# Mutating a minibinder against an RNase H domain

The target was an RNase H type-1 domain-containing protein, possibly represented here by a single domain. Its site combined an exposed strand edge with a neighboring helix.

Target sequence: MCIQEAVKATLFADGGSRGNPGPAASGAVLFDEHGAVVETIGTYLGIATNNVAEWTALLEGLKAALTRGVDDIAIRMDSELVVKQLSGAYRVKHPGLIPLHAEAKTLLRKFAHVDVRHVPRKANAAADAVVNQVLDAQRDTSPSR

Starting minibinder, 73 residues: ESEMAKARRLLRAALLLRYRFNPPVTIRFGNLTVYARAENGRIVLVIIEFRSRAGTRTLRFTRERDWRAFLAQ

The two are predicted to dock like this:
């Protein structure tokens, strides 16, 4: 092996709550450069806002990518707010989000290349499905038949 | 709800996600983590971890009959 090539991946991340705040979950799906899913991560957050859930999904996905040795990360989220906060176009003022934003910036510095883009909700269906499955699983009174 | 019943619900969620995406799937829910991995379209490993201050209890299934029996409880 004489040449080491960059490891590339695309992260789709989403979060949501039922009530905002309410029962909340994050979902992250990591794709390799050939478009195959290589990891799916869902996390139940307890009571949280949509924004906290969306930032948590991003953080969980970035950590998974770093663990897999990803060098070049493309990030896709259907939250314009989070994308603009991450790019610096919007300031993060809410105390609950400031630590999450700071952690995300720290993680992003570990990648050789970062490409963050907003996508329409339909293009983020994989991450949305993870969120919904986690939220459905936490409810013991939910009809699950 | 007991921790075992919650673990069964999380495993069902992981299996549904695995059918849609066919990768390793991890679901975290409080002190519970459910991991499922497939090879050649078959689930070959299920790990369920229950974390506490006293340590981590782990259920590990490598046979389909075993994790199906766990779900049936």
């Amino acid at each position: 092996m004489c040449i080491q090539e960059a490891v590339k991946a695309t992260l789709f991340a989403d979060g949501g709550s039922r009530g905002n705040p309410g029962p909340a979950a994050s979902g992250a799906v990591l794709f390799d450069e050939h478009g195959a899913v290589v990891e799916t991560i869902g996390t139940y957050l307890g009571i949280a806002t949509n924004n906290v859930a969306e930032w948590t999904a991003l953080l969980e996905g970035l950590k998974a990518a770093l663990t897999r040795g990803v060098d070049d990360i493309a990030i896709r989220m259907d939250s314009e707010l989070v994308v603009k906060q991450l790019s610096g176009a919007y300031r993060v003022k809410h105390p609950g989000l400031i630590p999450l934003h700071a952690e995300a910036k720290t993680l992003l510095r570990k990648f050789a290349h970062v490409d963050v883009r907003h996508v329409p909700r339909k293009a983020n269906a994989a991450a949305d499905a993870v969120v919904n499955q986690v939220l459905d699983a936490q409810r013991d009174t939910s009809p699950s038949r | 709800e007991s921790e075992m019943a919650k673990a069964r619900r999380l495993l069902r969620a992981a299996l549904l996600l695995r059918y849609r995406f066919n990768p390793p799937v991890t679901i975290r829910f409080g002190n519970l983590t459910v991991y499922a991995r497939a090879e050649n379209g078959r689930i070959v490993l299920v790990i369920i971890e229950f974390r506490s201050r006293a340590g981590t209890r782990t259920l590990r299934f490598t046979r389909e009959r075993d994790w199906r029996a766990f779900l049936a409880q």

On the target, the strand region ran from V37 to Y44 and the helical face from A125 to T141. All structures and binding effects described here came from computation rather than experiment. Each mutant was made from, and compared with, the best design so far, and mutations were carried forward only where stated.

## R20W

Binder R20, in the first helix, had no assignable partners because the starting design lacked a reliable pose. Tryptophan left predicted affinity about the same, and the placement remained uncertain.

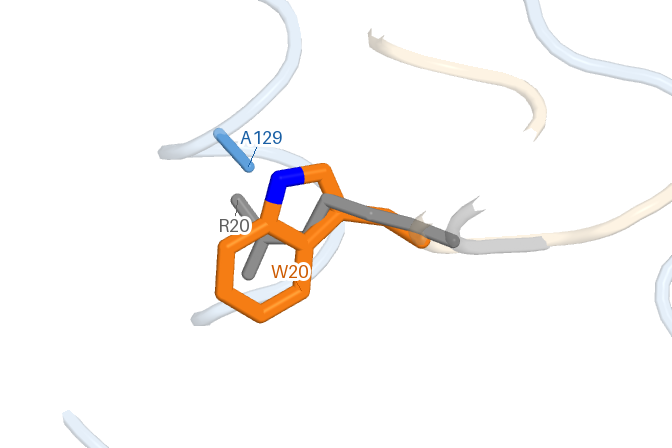
R20W is shown near target A129, with the old side chain gray, the new one orange and the target blue. In every panel, a dashed line is a polar contact in that particular model; the description keeps to bonds found in a majority of the models.

## V25E+F29N

Binder V25 and F29 lay in the first strand, also without defined contacts. Making both polar was predicted to diminish binding. No dependable pose emerged to explain why.

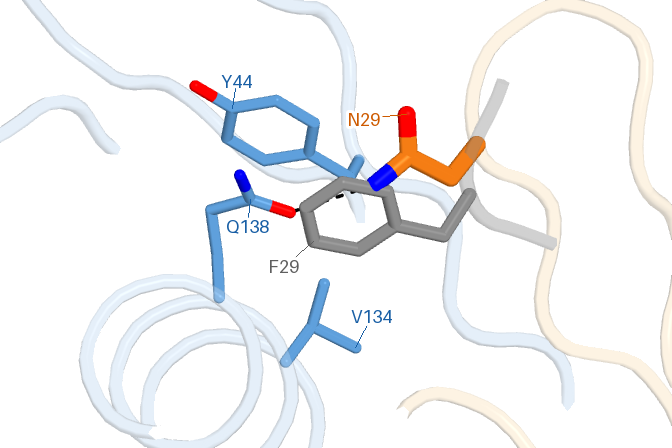
F29N is shown with target Y44, V134 and Q138.

## E1Q+L10F

Binder E1 was at the chain's tip and L10 in the first helix, their partners unknown. Predicted affinity was higher, and both mutations were kept. The binder now adopted a credible pose, with F10 against target A137 and Q138 and Q1 grazing target T141. The larger ring plausibly helped seat one helix against the other, although neither mutation was tested alone.

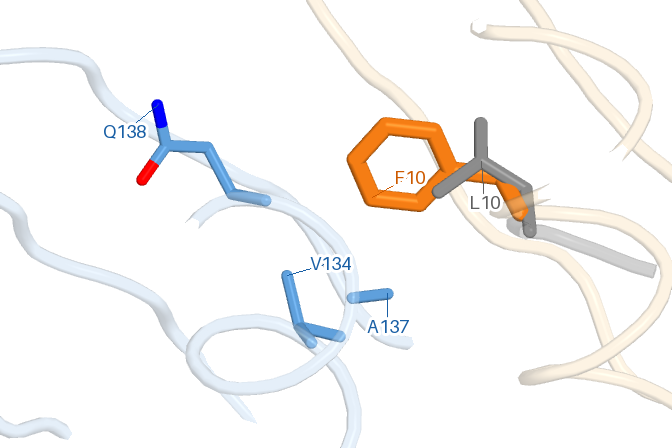
L10F appears beside target V134, A137 and Q138.

## F10I+L17S

Along the binder helix, F10 touched target A137 and Q138, while L17 met target V130 and Q133. Replacing both lowered predicted affinity. The pose became uncertain again, probably because the smaller isoleucine and polar serine together offered too little nonpolar surface.

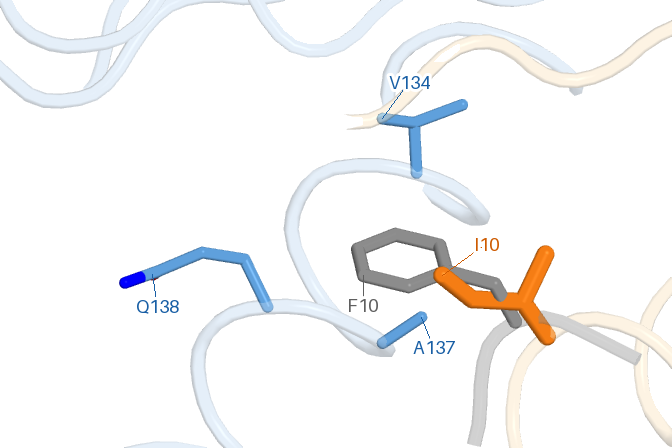
F10I is drawn with target V134, A137 and Q138.

## Q1D+P24R

Binder Q1 brushed target T141, and P24, at the start of the strand, shared a backbone hydrogen bond with target T40. Predicted affinity hardly changed. R24 preserved that bond, which may explain the tolerance despite the like charge of nearby target R68. Binder N22 gained contacts with target V37 and T40 as binder F21 and P23 lost others.

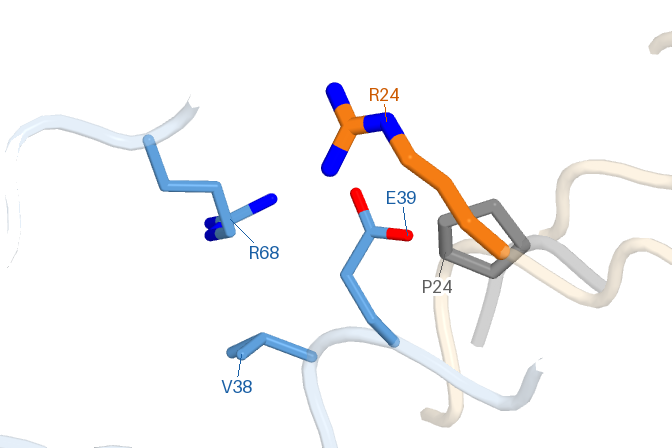
P24R is shown with target V38, E39 and R68.

## L16R+F29N

L16 in the binder helix rested on target Q133, and F29 in the binder strand on target Y44. This pair was predicted to boost binding greatly and was carried forward.

Both new residues retained those partners. N29 also hydrogen-bonded to target Q138, and binder R9 to the backbone of target A137. The small amide seemed suited to bridging the target's strand and helix, though its share of the gain was not isolated. F29N had earlier lost alongside V25E, a reminder that a pair's result need not apply to each member.

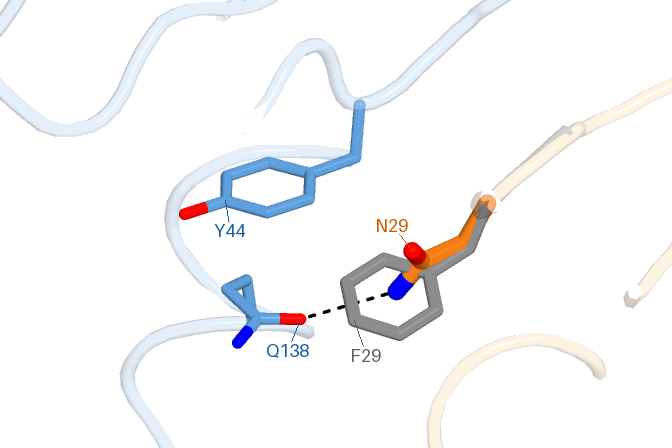
F29N appears with target Y44 and Q138.

## R9Q+R28E

Binder R9 touched target D140 besides bonding to A137, while R28, in the binder strand, lay on target T43 and formed a salt bridge with target E60. The mutant had lower predicted affinity. Q9 met target D140 and T141 without the old bond. E28 kept its backbone pairing with target G42 and Y44 but lost the bridge. Either lost interaction, or repulsion between the glutamates, could have contributed.

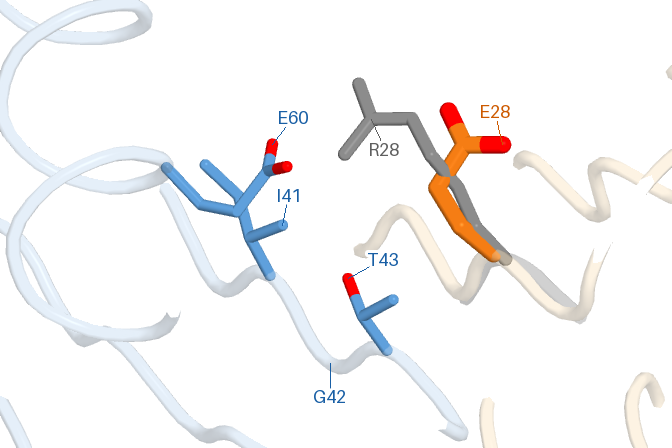
R28E is drawn with target I41, G42, T43 and E60.

## R16S+F21V

Binder R16 contacted target Q133, and F21, at the helix end, covered target V37 and A126. Shrinking both had little effect on predicted binding. V21 made no lasting contact, but S16 hydrogen-bonded to target Q133 and binder R9 traded its backbone bond for a salt bridge with target D140. Gains may have offset losses.

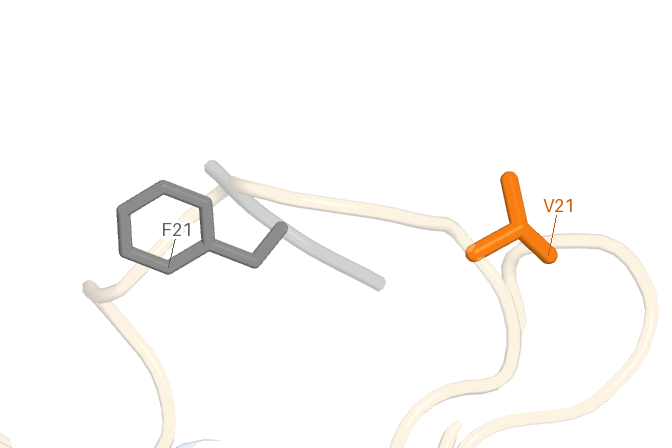
F21V is shown with the old binder laid onto the new pose and no target residue close enough to draw.

## F10W+R16T

Binder F10 sat against target V134, A137 and Q138, and binder R16 against target Q133. Predicted affinity stayed roughly level. T16 kept its partner and W10 additionally reached target Y44, but the hydrogen bond to target Q138 passed from binder N29 to R9. The site apparently had room for a larger ring.

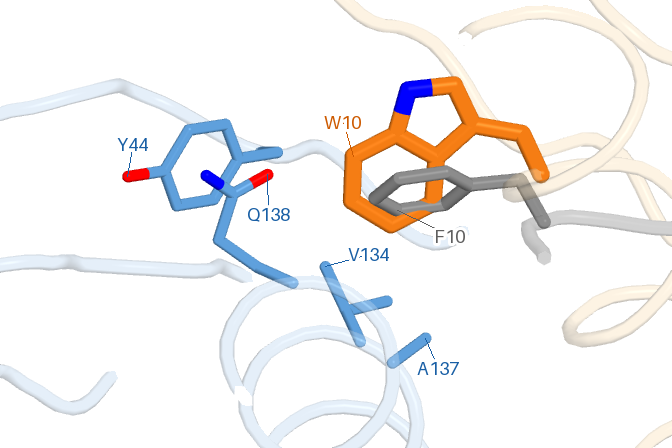
F10W appears among target Y44, V134, A137 and Q138.

## L17I

Binder L17 rested on target V130 and Q133. Its isomer was predicted to bind about equally well. I17 held both contacts and added target T40, suggesting that nonpolar bulk mattered more than branching.

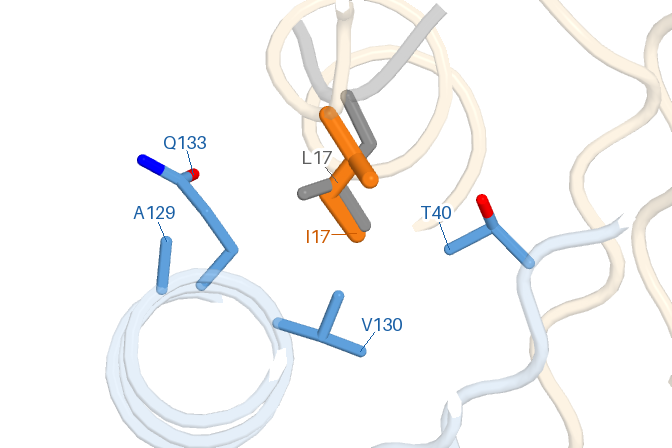
L17I is shown with target T40, A129, V130 and Q133.

## R16T+R20I

Binder R16 and R20 touched target Q133 and A129, respectively. Their joint replacement was predicted to diminish binding. T16 still met its partner, whereas I20 had no steady one. Because R16T had been tolerated alongside F10W, the shorter reach at position 20 was the likelier cause.

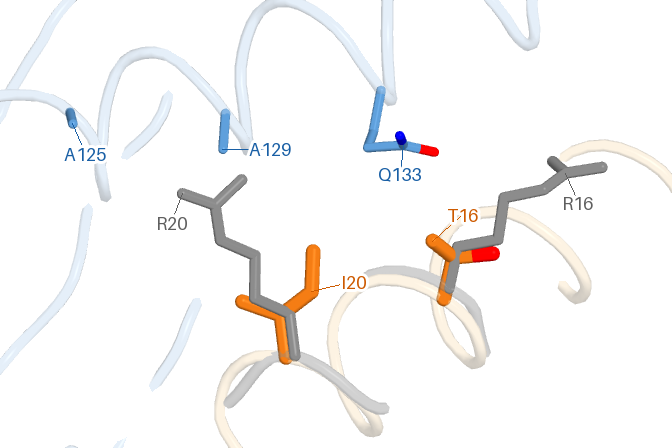
R16T+R20I is drawn with target A125, A129 and Q133.

## P23V+V25S

P23, in the binder loop joining helix and strand, contacted target V37 and V38, while binder V25 leaned on target T40. Predicted affinity was much lower. Yet V23 added a contact with target E39 and S25 hydrogen-bonded to target T40, so the contacts did not readily explain the drop. Serine favors strands less than valine does and may have loosened this segment.

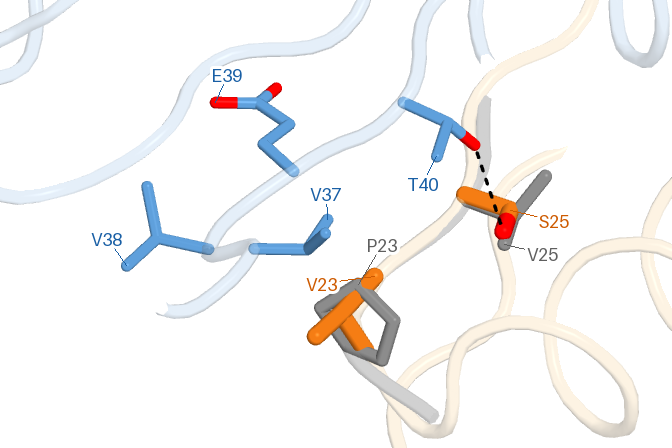
P23V+V25S appears alongside target V37, V38, E39 and T40.

## L17A

This mutation trimmed the binder leucine that met target V130 and Q133. Predicted affinity fell. A17 only skimmed those residues and target T40, and binder F21 lost its hold on target V37 and A126. Together with L17I, this single mutation suggested that position 17 needed enough bulk to fill the space between the helices.

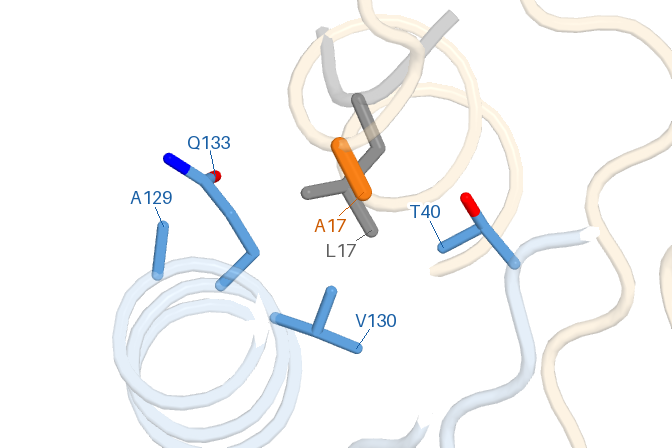
L17A is shown with target T40, A129, V130 and Q133.

## V25S+T26I

Binder V25 touched target T40, and binder T26 paired through its backbone with target T40 and G42. The mutations were predicted to diminish binding. I26 preserved the pairing, and S25 again hydrogen-bonded to target T40. Every mutant with a polar residue at position 25 had lost ground, implying a preference for valine, though each carried a second mutation.

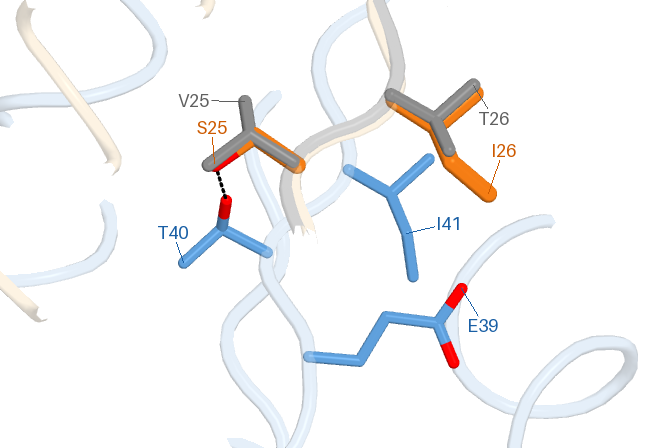
V25S+T26I is drawn with target E39, T40 and I41.

## P23S

Binder P23 lay against target V37 and V38. With serine there, predicted affinity was much higher, and this mutant became the best design so far. S23 kept both contacts and added a hydrogen bond to target T40, which binder L17 now also touched. Unlike proline, serine can donate hydrogen bonds and leaves the backbone flexible, which probably helped the loop settle beside the target strand.

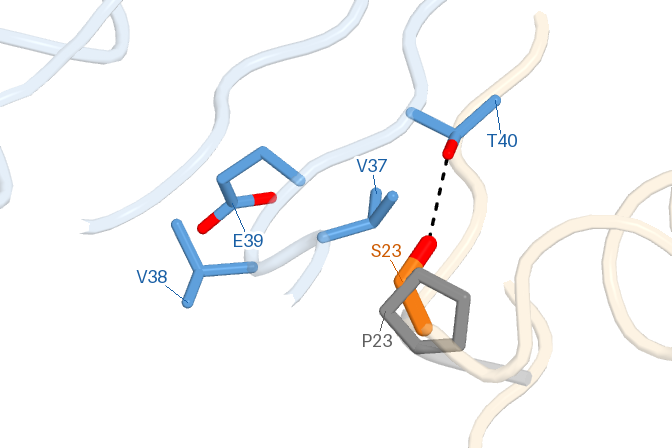
P23S appears with target V37, V38, E39 and T40.

## R9N+I27Q

Binder R9 bonded to the backbone of target A137 and touched D140, while I27 reached from the binder strand to target V134. The pair was predicted to diminish binding sharply. N9 shifted to target T141 and the backbone of D140, and Q27 scarcely reached target G42 and V134. Putting a polar amide where isoleucine had covered a valine was a plausible cost, although R9N could also have contributed.

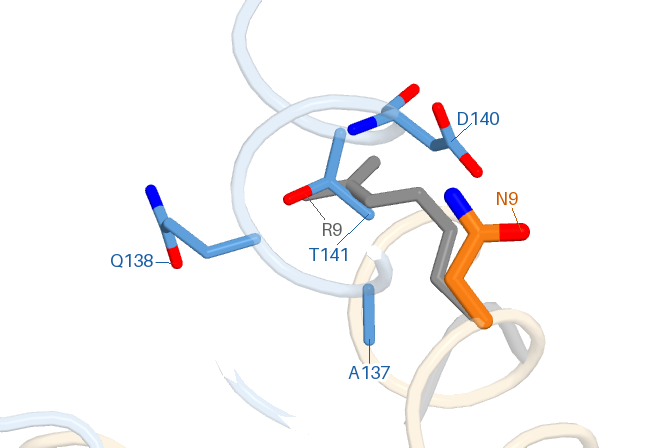
R9N is shown with target A137, Q138, D140 and T141.

## R9Y+R18A

In the binder helix, R9 engaged target A137 and D140, whereas R18 had no consistent target partner. These mutations were predicted to boost binding and were kept. Y9 gave up the backbone bond and lay against target D140 and T141. Binder K6 and A13 gained contacts with target T141 and Q133, respectively, although binder R28 lost its salt bridge. The ring may have improved the fit, or alanine may have acted indirectly through the helix.

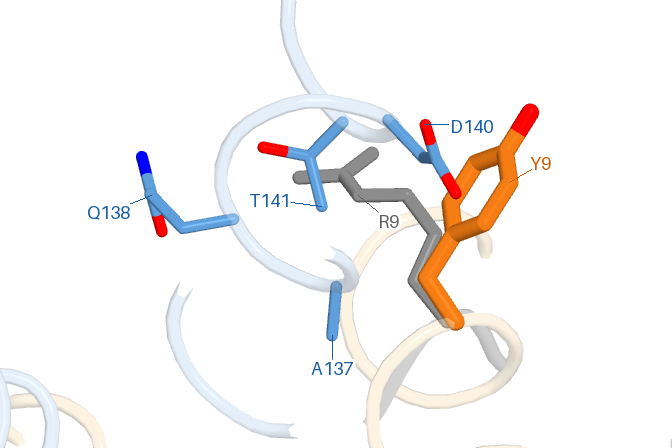
R9Y is drawn with target A137, Q138, D140 and T141.

## E1Q+R9Y+L10F+L16R+R18A+P23S+F29N

The best design overall carried these seven mutations, with a confidently modelled interface and much higher predicted affinity than the start.

Final sequence: QSEMAKARYFLRAALRLAYRFNSPVTIRNGNLTVYARAENGRIVLVIIEFRSRAGTRTLRFTRERDWRAFLAQ

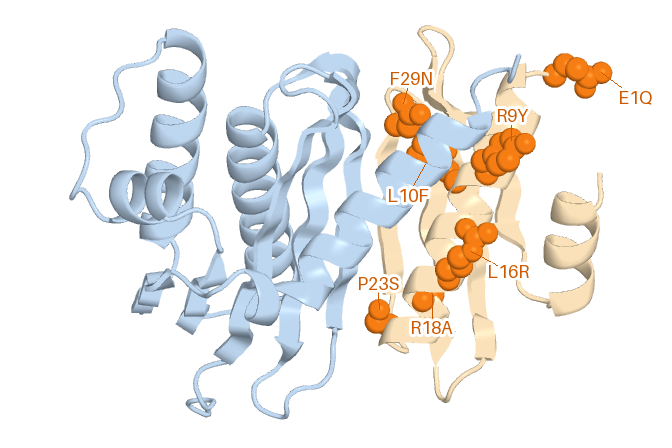
The final complex shows the target in pale blue and the binder in pale orange, with side chains that differ from the start as orange spheres.

## What the predictions favored

The predictions favored a binder strand whose backbone at positions 24, 26 and 28 paired with target T40, G42 and Y44. Between those positions, nonpolar, branched V25 and I27 covered target T40 and V134. Small polar residues suited the ends, with S23 hydrogen-bonding to target T40 and N29 to target Q138.

On the binder helix, they favored an aromatic ring at position 10 against target A137 and Q138, and leucine or isoleucine at 17 against target V130 and Q133. Binder Y9, R16 and F21 extended this surface, although positions 16 and 21 appeared more forgiving.

The clearest change to avoid was shrinking binder position 17. Paired mutations also argued against polar residues at 25 or 27, isoleucine at 10 or 20, and an acid at 28 near target E60. An added hydrogen bond accompanied the largest predicted gains where existing packing survived, but seemed a poor substitute for that packing.